# Substitutions in a nanobody against a Burkholderia DUF4440 protein

The target, a DUF4440 domain-containing protein from Burkholderia: MKPRFTLTQMRDVWLDAYRHADVEQLDFVASPHFFIQHENRIRTKTQYLARMRSLAADRASGTPRVAYRDEAMQIVEHGQWATISGVGSVRKDRAIDSRFDFLELWCINDARWRITALCYEHKEIDAHRPP

The starting nanobody, numbered sequentially along its chain: EVQLVESGGGLVQAGGSLRLSCAASGSTSSFLLVRWYRQAPGKQRELVASIIVDELTRYVDSVKGRFTISRDNAENTLYLQMNSLKPEDTAVYYCWDKGSGGSGKDYWGQGTQVTVSS

All structures and binding effects here are predictions, not measurements.

## Serine 30 to asparagine, valine 53 to alanine, aspartate 54 to glycine

Q: How do these substitutions in the binder's CDR1 and CDR2 loops fare?

A: Predicted binding is stronger, and this variant becomes the parent. Asn30 rests against target Phe5, where serine had no steady contact. Ala53 keeps valine's hydrophobic partners, target Phe5, Met10 and Phe28, while Gly54 gives up a salt bridge to target Arg4. No single substitution can be credited.

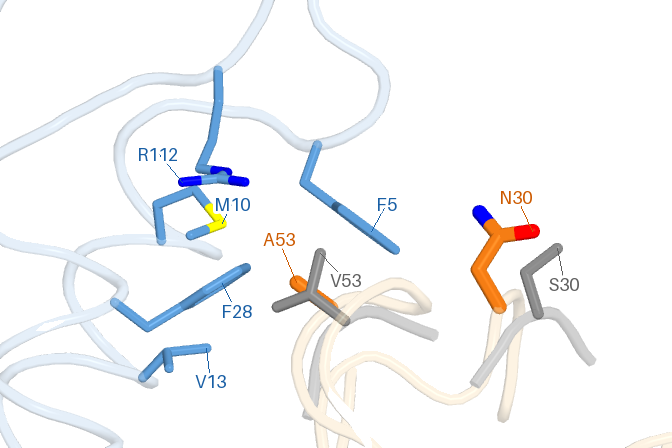
Valine 53 to alanine and serine 30 to asparagine (old gray, new orange), with target Phe5, Met10 and Phe28 (blue). In every panel, a dashed line is a polar contact in that particular model; the text counts only contacts that most of the models share.

## Leucine 32 to isoleucine, arginine 58 to isoleucine

Q: What do two isoleucines change?

A: Predicted binding is about the same, so the parent stays. Ile32 retains target Phe5, Gln9 and Val13. Ile58 loses salt bridges to target Asp22 and Glu24, a cost that new framework contacts with target Ala60 and Gly62 may offset.

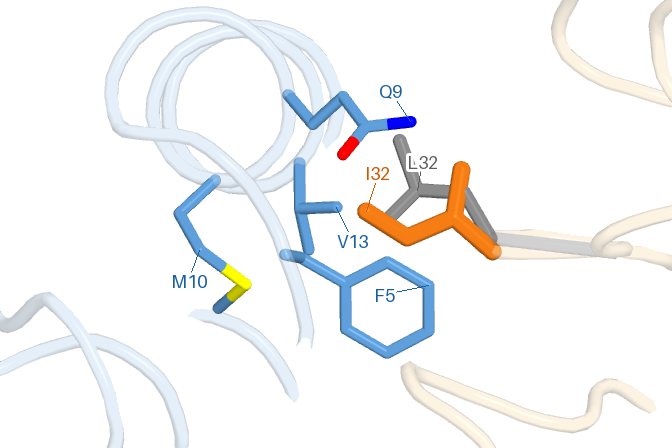
Leucine 32 to isoleucine, with target Phe5, Gln9 and Val13.

## Arginine 35 to tryptophan, isoleucine 52 to phenylalanine, lysine 98 to tyrosine

Q: What follows from adding an aromatic to each CDR?

A: This is expected to hurt greatly. The parent's Arg35 pairs with target Asp16, and its Ile52 lies against target Gln25 and Phe28. Lost charge or added bulk could matter, but the variant cannot be placed reliably.

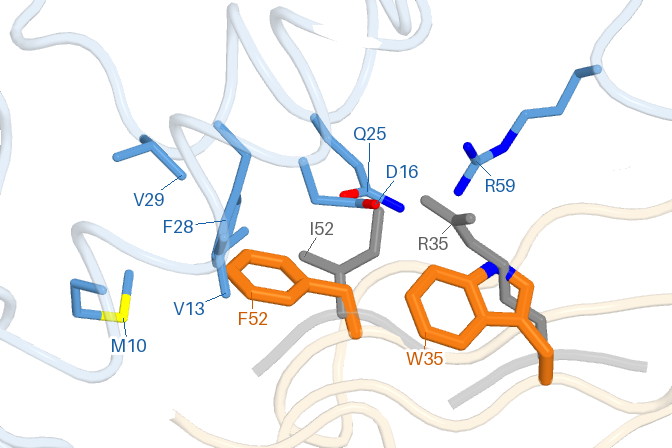
Isoleucine 52 to phenylalanine and arginine 35 to tryptophan, with target Asp16 and Phe28.

## Isoleucine 52 to tyrosine, alanine 53 to proline, glycine 54 to leucine

Q: How does CDR2 respond to consecutive substitutions?

A: Predicted binding is far weaker. The parent's stretch covers target Phe5, Met10 and Phe28. Larger side chains and a rigid proline may spoil that fit, though no dependable structure emerges.

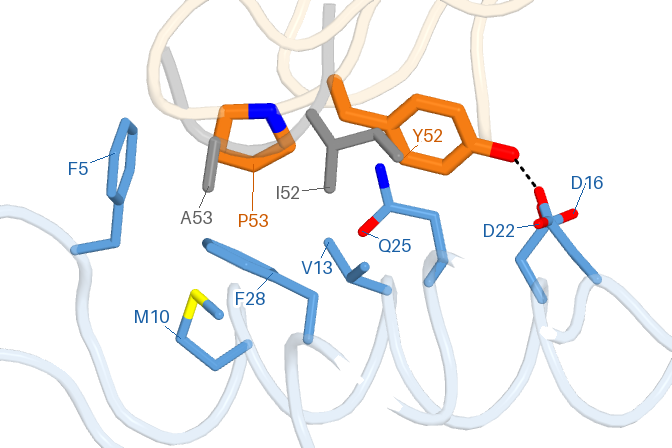
Isoleucine 52 to tyrosine and alanine 53 to proline, with target Met10 and Phe28.

## Leucine 33 to phenylalanine, glycine 54 to valine

Q: Does more hydrophobic surface help?

A: It is expected to reduce affinity sharply. Phe33 extends beyond target Asp16 to Val13 and Gln25, and Val54 meets target Arg4, but binder Ala53 loses target Met10. The bulk may disturb existing packing.

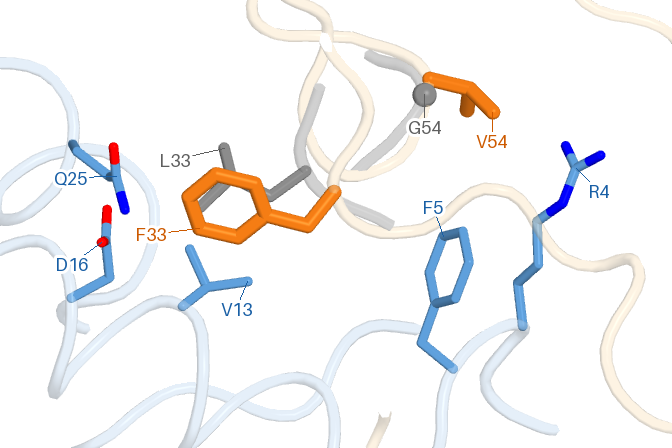
Leucine 33 to phenylalanine and glycine 54 to valine, with target Arg4 and Asp16.

## Leucine 32 to valine, arginine 58 to lysine

Q: Do these conservative substitutions matter?

A: They are predicted to strengthen binding, and both carry forward. Val32 keeps target Phe5 and Gln9 but releases Val13. Lys58 keeps the salt bridge to target Asp22 and loses the one to Glu24. These contacts do not explain the gain.

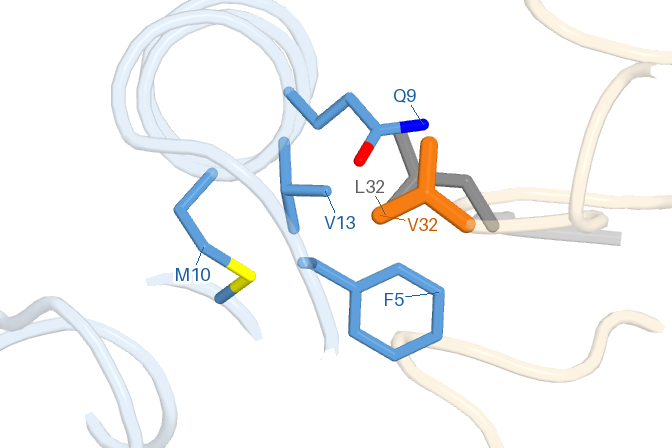
Leucine 32 to valine, with target Phe5, Gln9 and Val13.

## Alanine 53 to serine, glycine 54 to serine, lysine 98 to arginine

Q: What about hydroxyls in CDR2 and arginine in CDR3?

A: Predicted binding is much weaker. Ser53 keeps target Phe5 but loses Met10 and Phe28, suggesting that a hydroxyl suits this nonpolar patch poorly. Binder position 98 leaves target Asp12 and approaches the like-charged target Arg19.

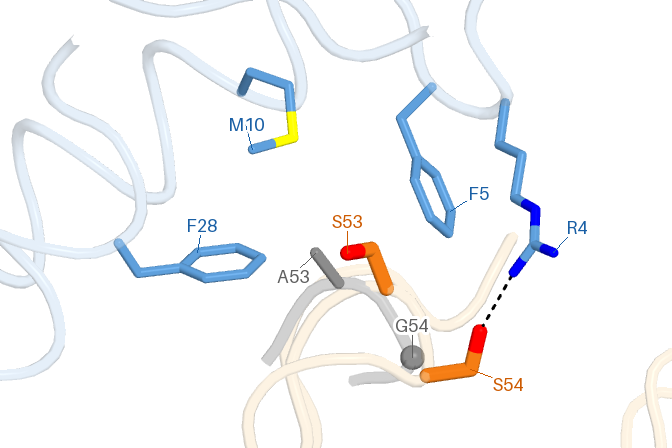
Alanine 53 to serine and glycine 54 to serine, with target Phe5 and Met10.

## Phenylalanine 31 to tyrosine, glycine 54 to serine, glycine 99 to tyrosine

Q: How does a new hydroxyl in each CDR fare?

A: The combination is expected to hurt. Ser54 gains a hydrogen bond to target Arg4 and contact with Phe5. The tyrosines, like their predecessors, only graze the target. The contacts leave the decline unexplained.

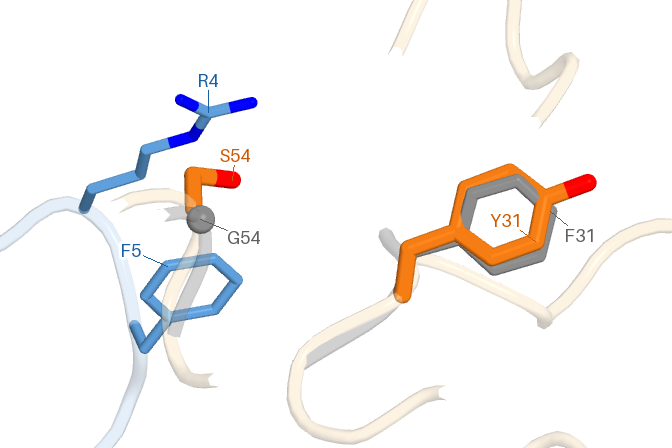
Glycine 54 to serine and phenylalanine 31 to tyrosine, with target Arg4 and Phe5.

## Valine 32 to leucine, threonine 57 to proline, glycine 101 to asparagine

Q: What happens when leucine returns alongside two peripheral substitutions?

A: Together they are predicted to weaken binding greatly. Leu32 adds target Met10 and Val13, but binder Ala53 loses Met10 and binder Glu55 loses target Phe28. Leucine may compete for space, or proline may distort CDR2.

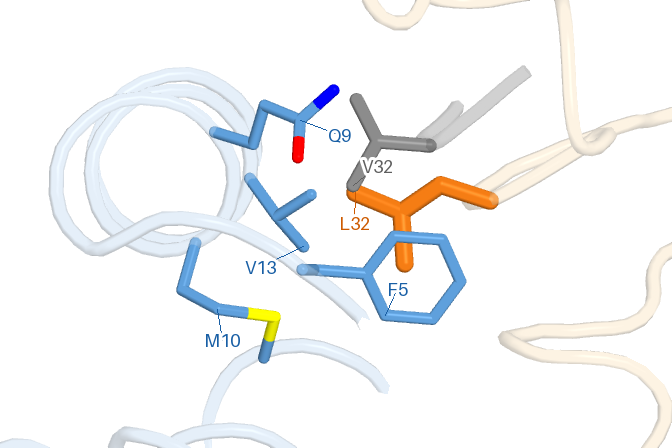
Valine 32 to leucine, with target Phe5, Met10 and Val13.

## Glycine 54 to aspartate, threonine 57 to isoleucine, serine 100 to alanine

Q: What happens when aspartate returns alongside two peripheral substitutions?

A: The set is expected to enhance affinity, and this variant becomes the parent. Where glycine only brushed target Arg4 and Phe5, Asp54 presses against both and restores the salt bridge. Binder Asn30 gains a backbone hydrogen bond to target Gln9, and binder Ile52 reaches target Val13. Ile57 and Ala100 lack steady contacts but could contribute indirectly.

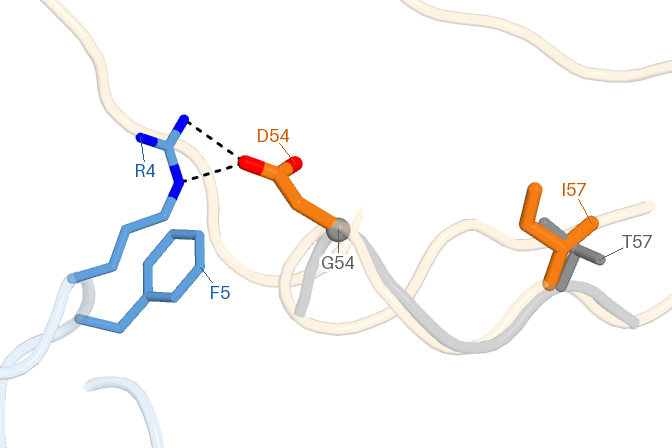
Glycine 54 to aspartate and threonine 57 to isoleucine, with target Arg4 and Phe5.

## Isoleucine 52 to tyrosine, leucine 56 to phenylalanine, lysine 98 to tryptophan

Q: How do rings fare at these contact positions?

A: Predicted binding is far weaker. The parent's Ile52 and Leu56 share target Phe28, and its Lys98 meets target Asp12. Crowding is plausible, but the modelled arrangement is too uncertain to tell.

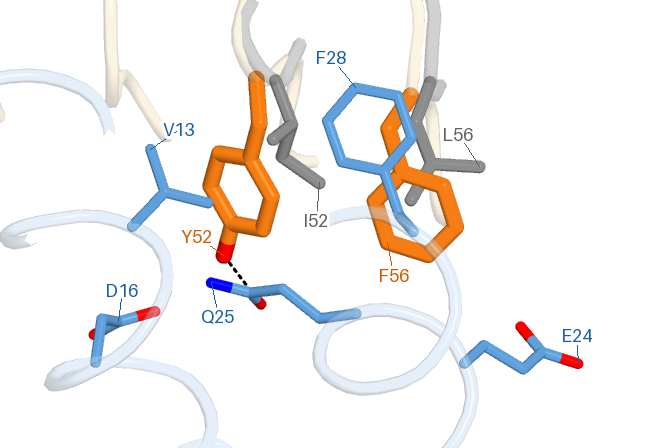
Isoleucine 52 to tyrosine and leucine 56 to phenylalanine, with target Glu24 and Phe28.

## Phenylalanine 31 to methionine, leucine 33 to phenylalanine

Q: Does moving CDR1's ring help?

A: It is expected to hurt. Binder position 31 still only skims target Phe5, while Phe33 again adds target Val13 and Gln25. No loss of contact explains this, though both Phe33 variants fall behind.

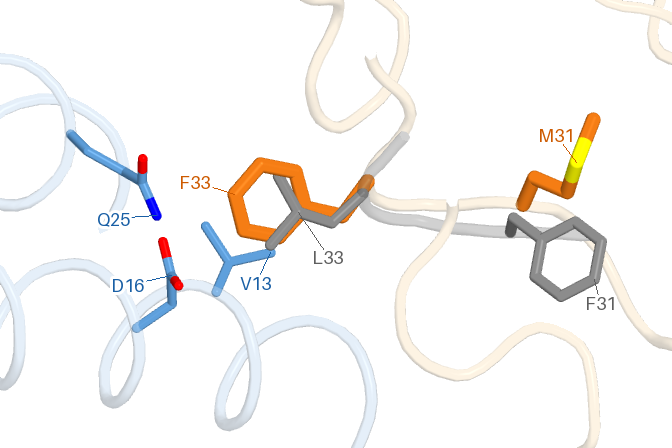
Leucine 33 to phenylalanine and phenylalanine 31 to methionine, with target Val13 and Asp16.

## Valine 32 to leucine, isoleucine 52 to valine, lysine 58 to glutamine

Q: What comes of resizing two hydrophobic residues and removing a charge?

A: Predicted binding is weaker. Leu32 and Val52 keep their partners, but Gln58 replaces the salt bridge to target Asp22 with a presumably less favorable hydrogen bond. Binder Ala53 also loses target Met10.

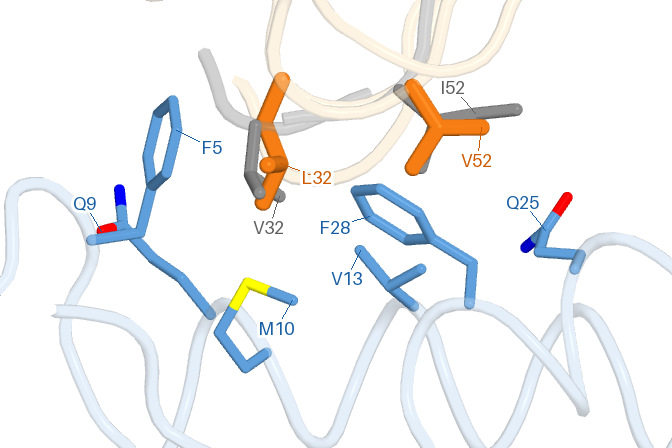
Valine 32 to leucine and isoleucine 52 to valine, with target Val13 and Phe28.

## Asparagine 30 to tryptophan, lysine 58 to arginine, glycine 101 to asparagine

Q: What does enlarging one residue per CDR do?

A: It is expected to reduce affinity. Arg58 adds a salt bridge to target Glu24 and a hydrogen bond to Gln25. However, Trp30 forfeits asparagine's hydrogen bonds to target Arg4 and Gln9 and scarcely reaches Phe5, which may outweigh those gains.

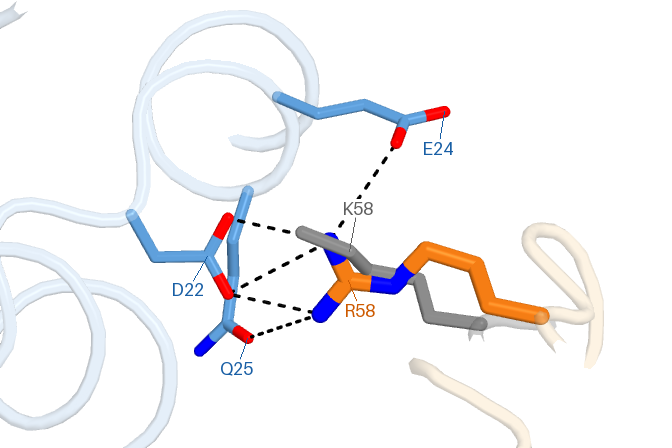
Lysine 58 to arginine, with target Asp22, Glu24 and Gln25.

## Valine 32 to isoleucine, leucine 33 to alanine

Q: What if one CDR1 residue grows and its neighbor shrinks?

A: Predicted binding is much weaker. Ile32 keeps valine's partners, but Ala33 hardly reaches target Asp16. The binder shifts, and its Asn30 loses target Phe5 and Gln9. Leu33 may serve as a brace.

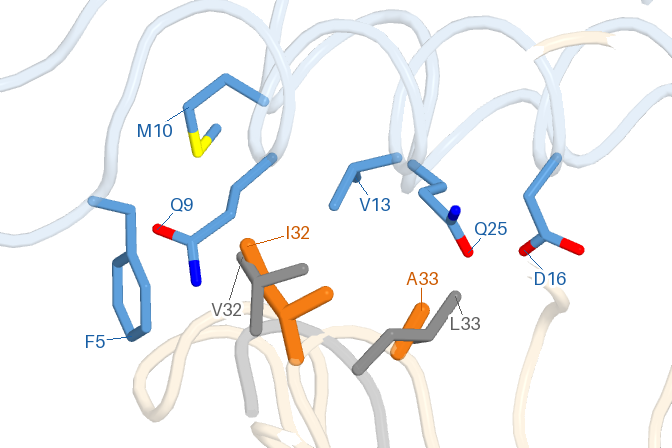
Valine 32 to isoleucine and leucine 33 to alanine, with target Val13 and Asp16.

## Leucine 33 to proline, alanine 53 to phenylalanine

Q: How do proline in CDR1 and phenylalanine in CDR2 fare?

A: The pair is predicted to weaken binding sharply. Pro33 still meets target Asp16, while Phe53 trades target Phe28 for Gln9 and Val13. The binder moves, perhaps to accommodate the ring, and its Asn30 and Val32 leave target Phe5.

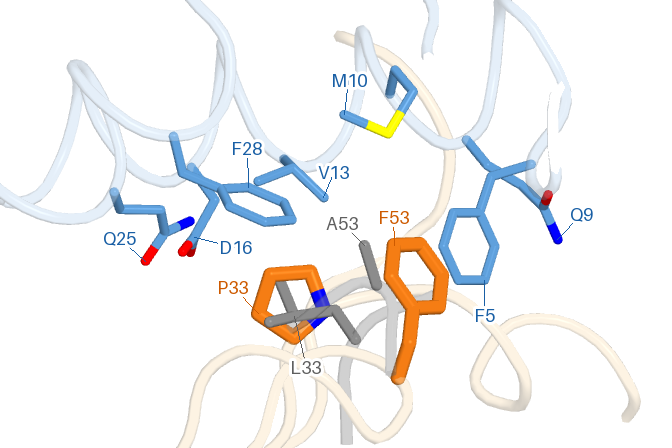
Alanine 53 to phenylalanine and leucine 33 to proline, with target Phe5 and Asp16.

## Alanine 53 to arginine, aspartate 54 to glycine

Q: What does making CDR2 more positive do?

A: It is expected to hurt greatly. Arg53 loses target Met10 and Phe28 and sits near target Arg4, whose salt bridge vanishes with Gly54. The binder shifts, plausibly through repulsion and crowding.

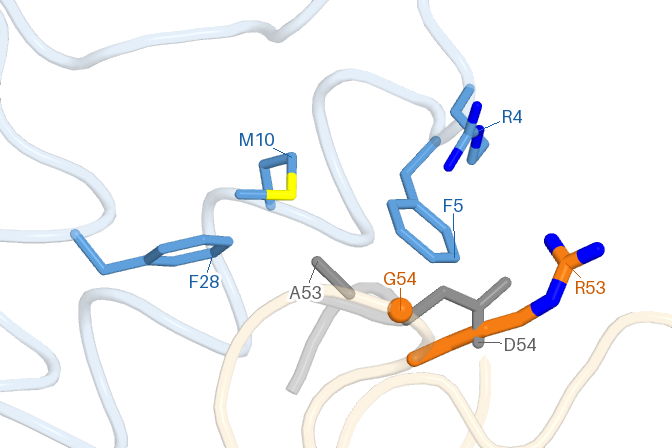
Alanine 53 to arginine and aspartate 54 to glycine, with target Arg4 and Phe5.

## What this target wants

The best design combines Asn30, Val32, Ala53, Ile57, Lys58 and Ala100 with the restored Asp54, and its predicted binding is far stronger than the starting nanobody's.

Its sequence: EVQLVESGGGLVQAGGSLRLSCAASGSTSNFVLVRWYRQAPGKQRELVASIIADELIKYVDSVKGRFTISRDNAENTLYLQMNSLKPEDTAVYYCWDKGAGGSGKDYWGQGTQVTVSS

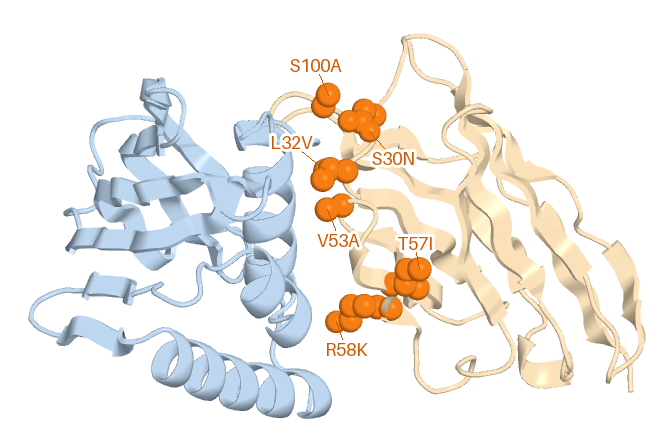
The final complex, with the target pale blue, the binder pale orange and side chains that differ from the start as orange spheres.

The predictions favor compact aliphatic side chains over the target's hydrophobic patch of Phe5, Met10, Val13 and Phe28, supplied by binder Val32, Ile52 and Ala53, with Leu33 and Leu56 alongside. Around these, they favor complementary charges: binder Arg35, Asp54, Glu55 and Lys58 pair with target Asp16, Arg4, Arg112 and Asp22, respectively. Binder Asn30 adds hydrogen bonds, and binder Lys98 rests against target Asp12.

In the binder, the predictions disfavor aromatics at 52, bulky or polar residues at 53, the tested replacements for Leu33, and prolines in CDR1 or CDR2. Every variant combines substitutions, so these preferences remain inferences. Preserving the fit on the hydrophobic patch appears to matter more than adding contacts.